Scientist: The target is a universal stress protein from Sutterellaceae: MKVLICTDGSTLSEKAVEAAIGVAKPLNAELVGITVIAEASLKGAPETVKRLKQIEEMTKEAGLDCTIKAVVAPAPWIGITETAKEEEVDFVVMASRGMGSIGSLLLGSETQKTLSSIDRPVLVVR

The starting nanobody, numbered sequentially along its chain, is: AVQLQASGGGFVQPGGSLRLSCAASGFADAILKRGWFRQAPGKEREFVSAINIIDGSTYYADSVKGRFTISRDNSKNTVYLQMNSLRAEDTATYYCAADLRYSSKRYYRFDYWGQGTQVTVSS

Colleague: All structures and outcomes here are computed predictions that only experiments could confirm.

Scientist: The binder's S104, in CDR3, has no steady contact with the target. Is S104K expected to enhance or reduce affinity?

Colleague: It is expected to enhance it, so this mutant becomes the parent sequence. The lysine finds no steady partner either, leaving the gain unexplained.

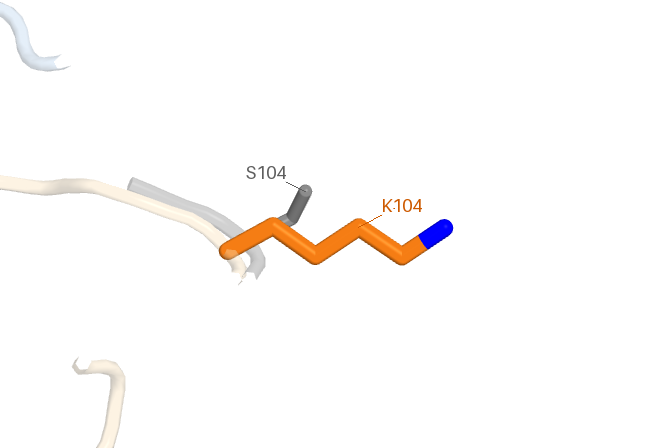
S104K, with no target residue near enough to draw; close-ups show old side chains in gray, new ones in orange and target residues in blue. These views use one predicted model apiece and draw its polar contacts as dashes; the discussion ignores those that don't recur across predictions.

Scientist: In CDR2, I54 rests against the target's V49, K53 and I68, N52 grazes its E56, and S57 has no steady contact. True or false: N52G/I54L/S57T would outperform the parent sequence.

Colleague: True, by a wide predicted margin, and all three mutations carry forward. L54 keeps target V49 and K53, G52 and T57 have no steady partners, and the binder's D29 gains target P46. Leucine may fit this helix better, though the mutations' effects can't be separated here.

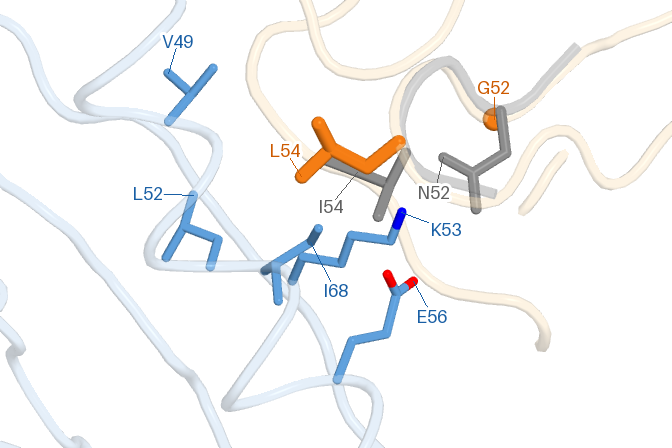
I54L and N52G with target V49, L52, K53, E56 and I68.

Scientist: The binder's D55 lies near the like-charged target E56, and K104 brushes target C66. Does binding rise after D55S/K104P?

Colleague: No, it is predicted to fall sharply. S55 hydrogen-bonds to E56, but CDR1 loses contact with target L42, P46 and V72. Proline may constrain CDR3 unfavorably, though either mutation could be responsible.

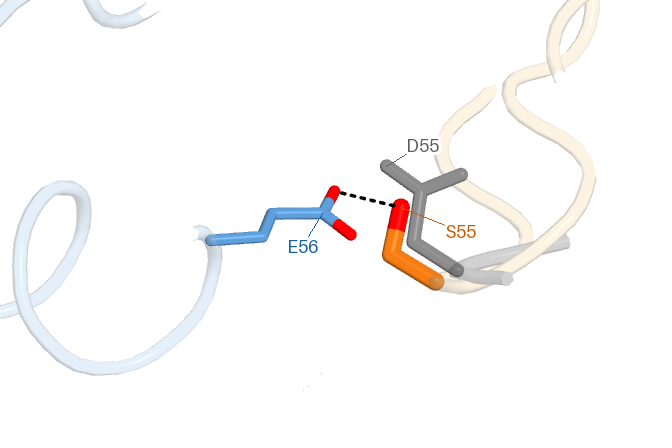
D55S with target E56.

Scientist: What is the expected outcome of I53W/R101E/K104P? In CDR3, R101 lies against target K69 and forms a salt bridge with target E87. The binder's I53 and K104 make little or no contact.

Colleague: Probably diminished binding. The pose shifts, with P104 against target D65 and C66 and W53 still unengaged. E101 keeps K69 but brings a negative charge near E87, so repulsion plausibly contributes.

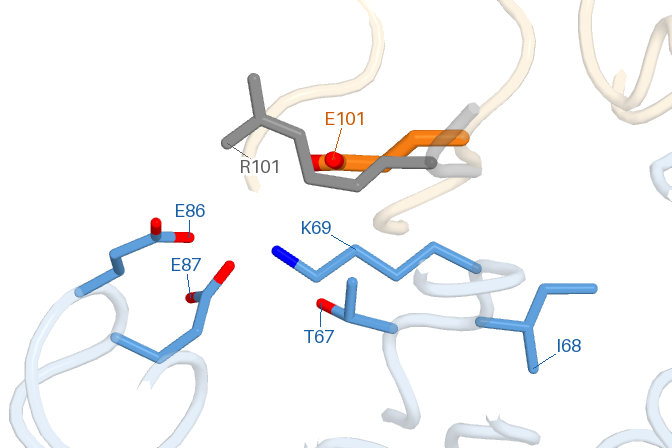
R101E with target T67, I68, K69, E86 and E87.

Scientist: In CDR1, L32 touches target V49, L52, I68 and K69. L54 sits on the target helix, while Y102 meets target E56 and I68, bonding backbone to backbone with the latter. Is binding better after L32Y/L54F/Y102W, or not?

Colleague: It is predicted to be much worse, and no reliable pose emerges. Three larger side chains may overcrowd the interface.

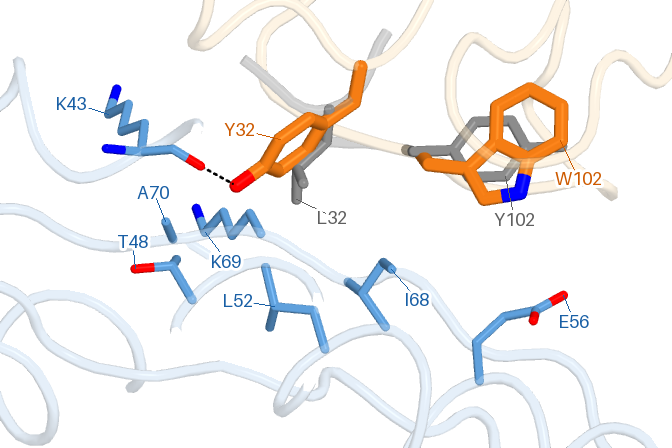
L32Y and Y102W with target residues including L52, E56, I68 and K69.

Scientist: D29 in CDR1 touches target P46. R106 in CDR3 makes a salt bridge to target E30 and a hydrogen bond to target T67. Does D29F/R106D make a better or a worse binder?

Colleague: A better one in the predictions, and it becomes the parent sequence. F29 covers target I37, A45, P46 and V49, while D106 has no steady contact. Burying that hydrophobic patch may outweigh the lost salt bridge, although neither mutation is assessed alone.

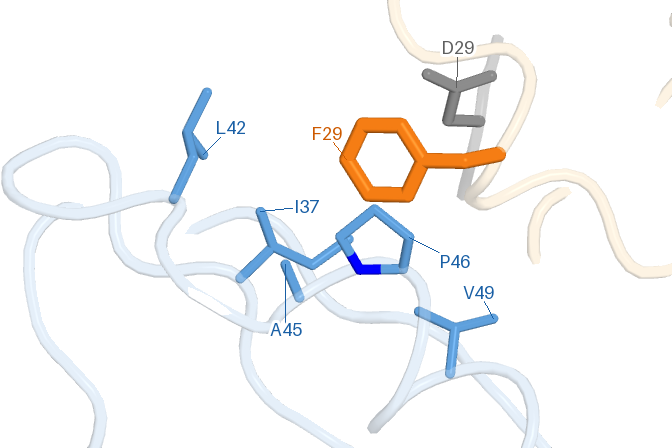
D29F with target I37, L42, A45, P46 and V49.

Scientist: L100 in CDR3 rests on target A70, and their backbones share a hydrogen bond. Is L100F expected to enhance or reduce affinity?

Colleague: It is expected to do neither, so the parent sequence stays. F100 keeps both interactions and reaches target V72, but the extra surface apparently adds little.

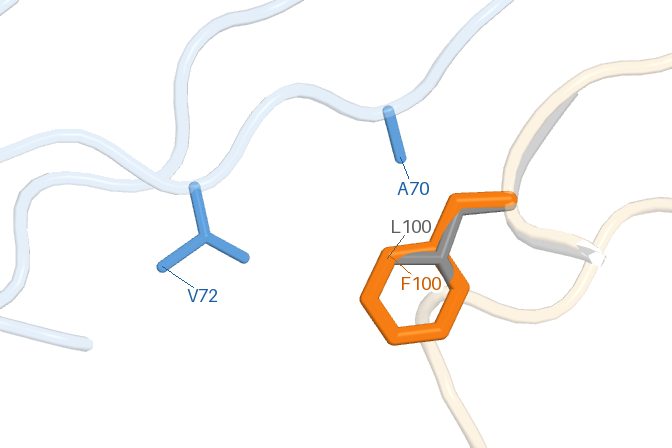
L100F with target A70 and V72.

Scientist: The binder's R101 and K105 form salt bridges with target E87 and D65 respectively, and D55 remains near target E56. True or false: D55N/R101Y/K105H would outperform the parent sequence.

Colleague: False, it is predicted to underperform badly and can't be placed with confidence. Giving up both salt bridges probably costs more than any relief from repulsion.

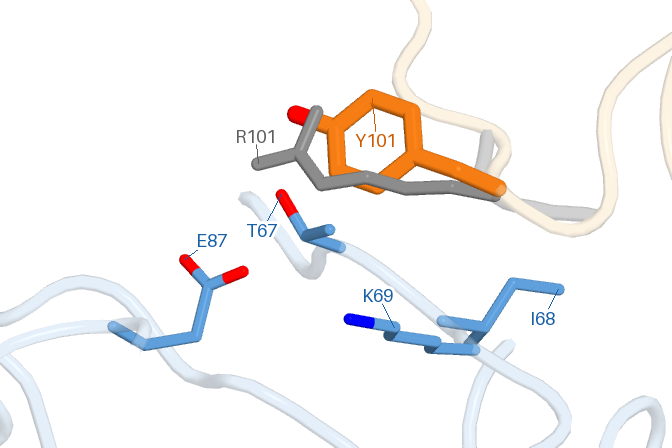
R101Y with target T67, I68, K69 and E87.

Scientist: R101Q/Y102I/K105Y replaces those same bridging residues, plus the tyrosine against target E56 and I68. Does binding rise?

Colleague: No, computed binding falls steeply, with no dependable pose. CDR3 may need its charges, its aromatic ring or both to settle along the target's strand.

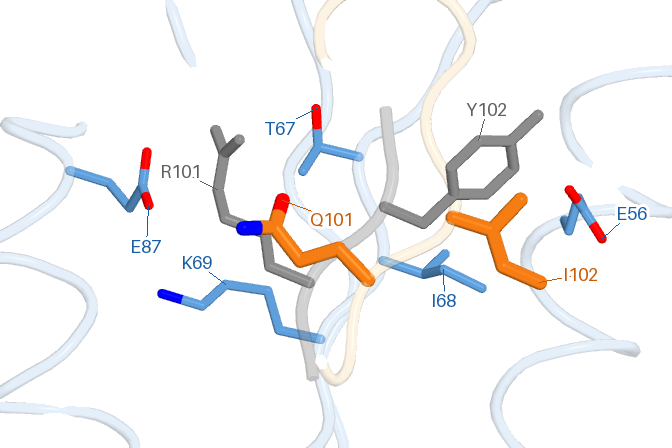
Y102I and R101Q with target E56, T67, I68, K69 and E87.

Scientist: A30 in CDR1 only skims target I37, V49 and A70. What is the expected outcome of A30L?

Colleague: Probably greatly diminished binding. L30 presses against A70, but the neighboring F29 loses I37 and V49, and K105 no longer lies snugly against target D65. The larger side chain seems to push F29 off part of its patch.

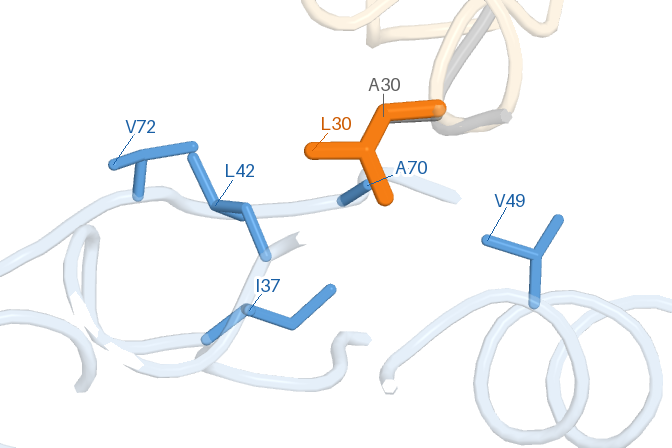
A30L with target I37, L42, V49, A70 and V72.

Scientist: The binder's L54 now contacts target L52 and K53. Is binding better after L54I, or not?

Colleague: No, the prediction is worse. Isoleucine adds target V49 and I68, yet the binder's F29 loses target P46 and V49. Branching near the backbone may change how the binder sits on the helix, so extra local contacts come at a cost elsewhere.

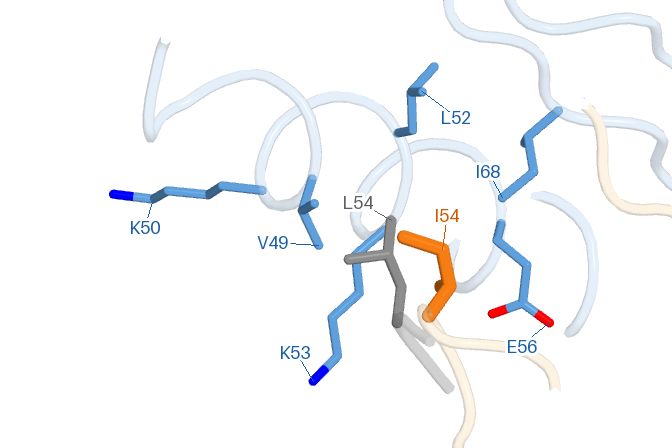
L54I with target V49, K50, L52, K53, E56 and I68.

Scientist: R101 touches target T67 and K69 besides bridging to E87, and the binder's S103 also touches T67. Does R101K/S103F make a better or a worse binder?

Colleague: A far worse one by prediction, with no trustworthy pose. The charge is preserved, so lysine may lack arginine's geometry, or phenylalanine may be too bulky beside T67.

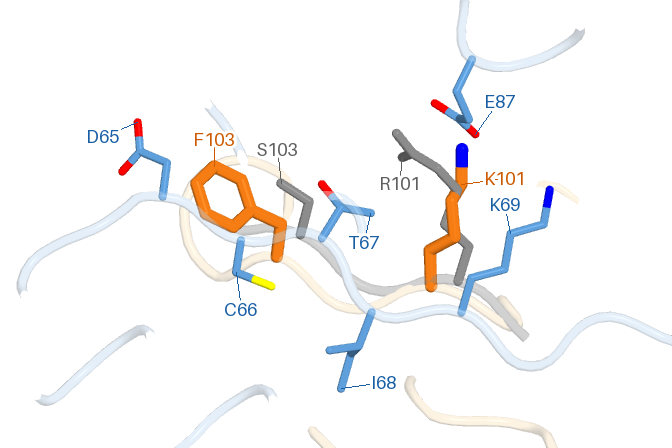
R101K and S103F with target D65 through K69 and E87.

Scientist: The binder's G52 has no steady contact, while L54 leans on target L52 and K53. Is G52S/L54I expected to enhance or reduce affinity?

Colleague: It is expected to reduce it. S52 gains no partner, I54 meets target V49, K53, E56 and I68, and F29 again loses target P46 and V49. This resembles L54I alone, suggesting that isoleucine suffices to explain the drop.

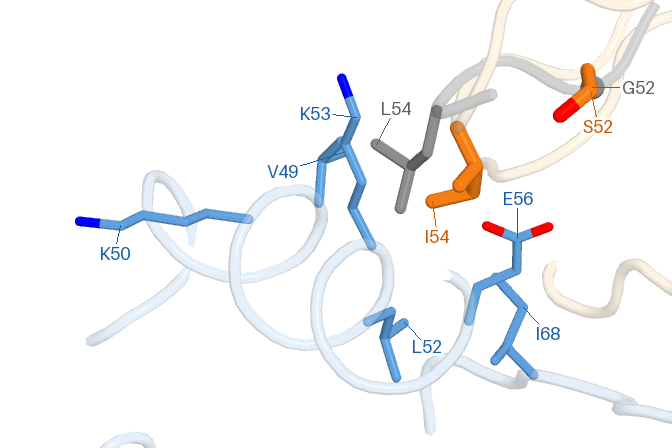
L54I and G52S with target V49, K50, L52, K53, E56 and I68.

Scientist: R101V changes only the arginine that engages target T67, K69 and E87. True or false: this mutant would outperform the parent sequence.

Colleague: False, its predicted binding is far weaker. Valine keeps only K69, and the binder's F29, L100 and K105 also lose packing. Arginine's reach and salt bridge appear to steady the wider interface.

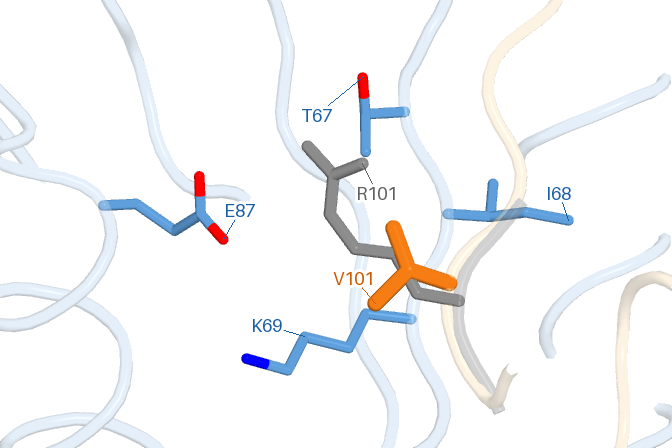
R101V with target T67, I68, K69 and E87.

Scientist: F27 in CDR1 lies against target L42 and V72, and K105 pairs with target D65. Does binding rise after F27L/K105Q?

Colleague: No, modelled binding stays flat, and the parent sequence is kept. L27 touches the same hydrophobic pair, and Q105 hydrogen-bonds to D65. Each seems to preserve enough of the old interaction.

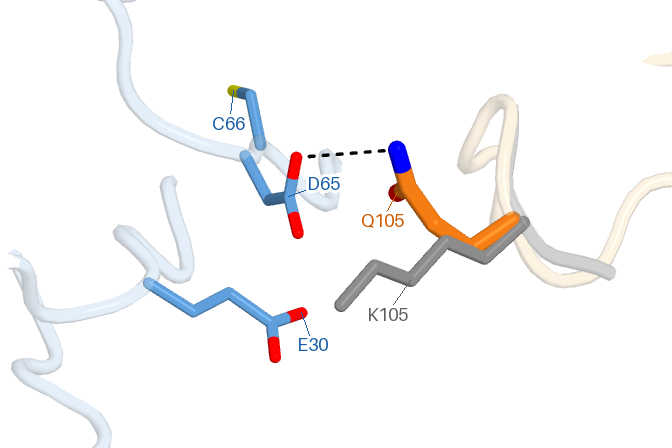
K105Q with target E30, D65 and C66.

Scientist: The binder's A30 lightly contacts target I37, V49 and A70, while L32 sits among target L52, I68 and K69. What is the expected outcome of A30M/L32M?

Colleague: Probably much weaker binding. M30 reaches target A70 and V72, but M32 loses K69, F27 loses V72, and F29 loses target P46 and V49. As with A30L, bulk at position 30 may displace CDR1, though L32M could contribute.

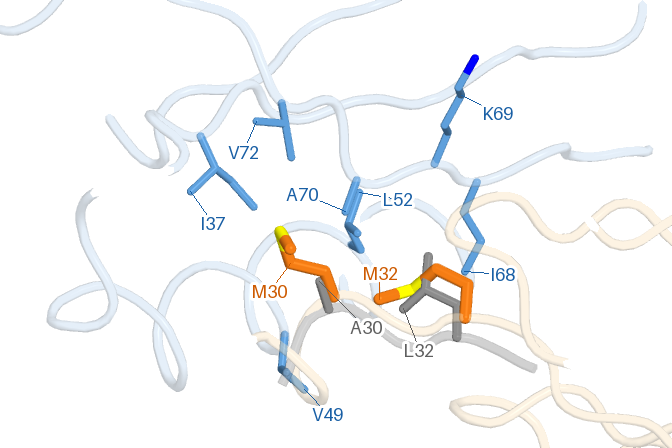
L32M and A30M with target I37, V49, L52, I68, K69, A70 and V72.

Scientist: Back to L100, with its packing and backbone bond to target A70. Is binding better after L100Q, or not?

Colleague: It is predicted to be worse. Glutamine keeps that bond and adds another to A70's backbone, but the packing there goes. F29 also loses target V49, and L32 loses target L52. The added bond probably can't repay the cost of removing water from a polar side chain.

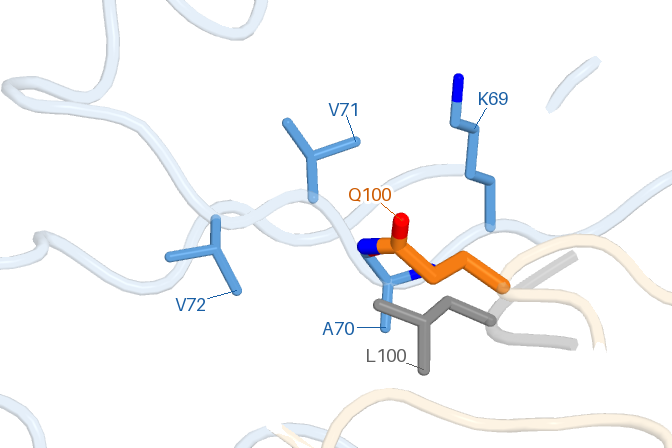
L100Q with target K69, A70, V71 and V72.

Scientist: F27 touches target L42 and V72, and Y102 lies against target E56 and I68. Does F27L/Y102Q make a better or a worse binder?

Colleague: A much worse one, the predictions say, with no convincing pose. Since F27L is tolerated alongside K105Q, losing the tyrosine ring is the likelier cause.

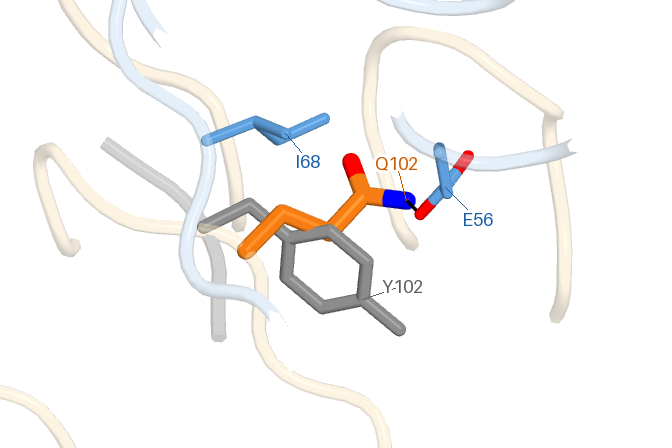
Y102Q with target E56 and I68.

Scientist: Which sequence ranks best overall?

Colleague: The D29F/N52G/I54L/S57T/S104K/R106D mutant, which has a confidently modelled interface and is predicted to bind far better than the start: AVQLQASGGGFVQPGGSLRLSCAASGFAFAILKRGWFRQAPGKEREFVSAIGILDGTTYYADSVKGRFTISRDNSKNTVYLQMNSLRAEDTATYYCAADLRYSKKDYYRFDYWGQGTQVTVSS

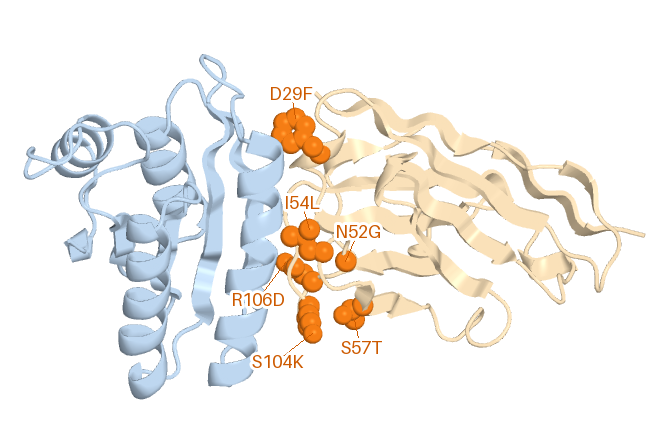
The final complex, with the target in pale blue, the binder in pale orange and side chains that differ from the start as orange spheres.

Scientist: What does this target want from a binder?

Colleague: The predictions favor a CDR3 that pairs with the target's strand, through backbone bonds from L100 to target A70 and from Y102 to target I68. Position 100 does best with a hydrophobic side chain, leucine or phenylalanine. Position 101 favors arginine reaching target E87, and 102 probably needs its tyrosine. At 105, lysine or apparently glutamine can partner target D65.

Elsewhere they favor hydrophobic side chains that fit closely: F29 over target I37, A45, P46 and V49, L32 between the target's helix and strand, L54 on that helix, and phenylalanine or leucine at 27 against target L42 and V72.

They argue against bulk at binder position 30, isoleucine at 54, glutamine at 100, replacing R101, and enlarging 32, 54 and 102 together. A new contact is worth judging by what it disturbs, since several mutants that gain one also loosen CDR1 and are predicted to bind worse.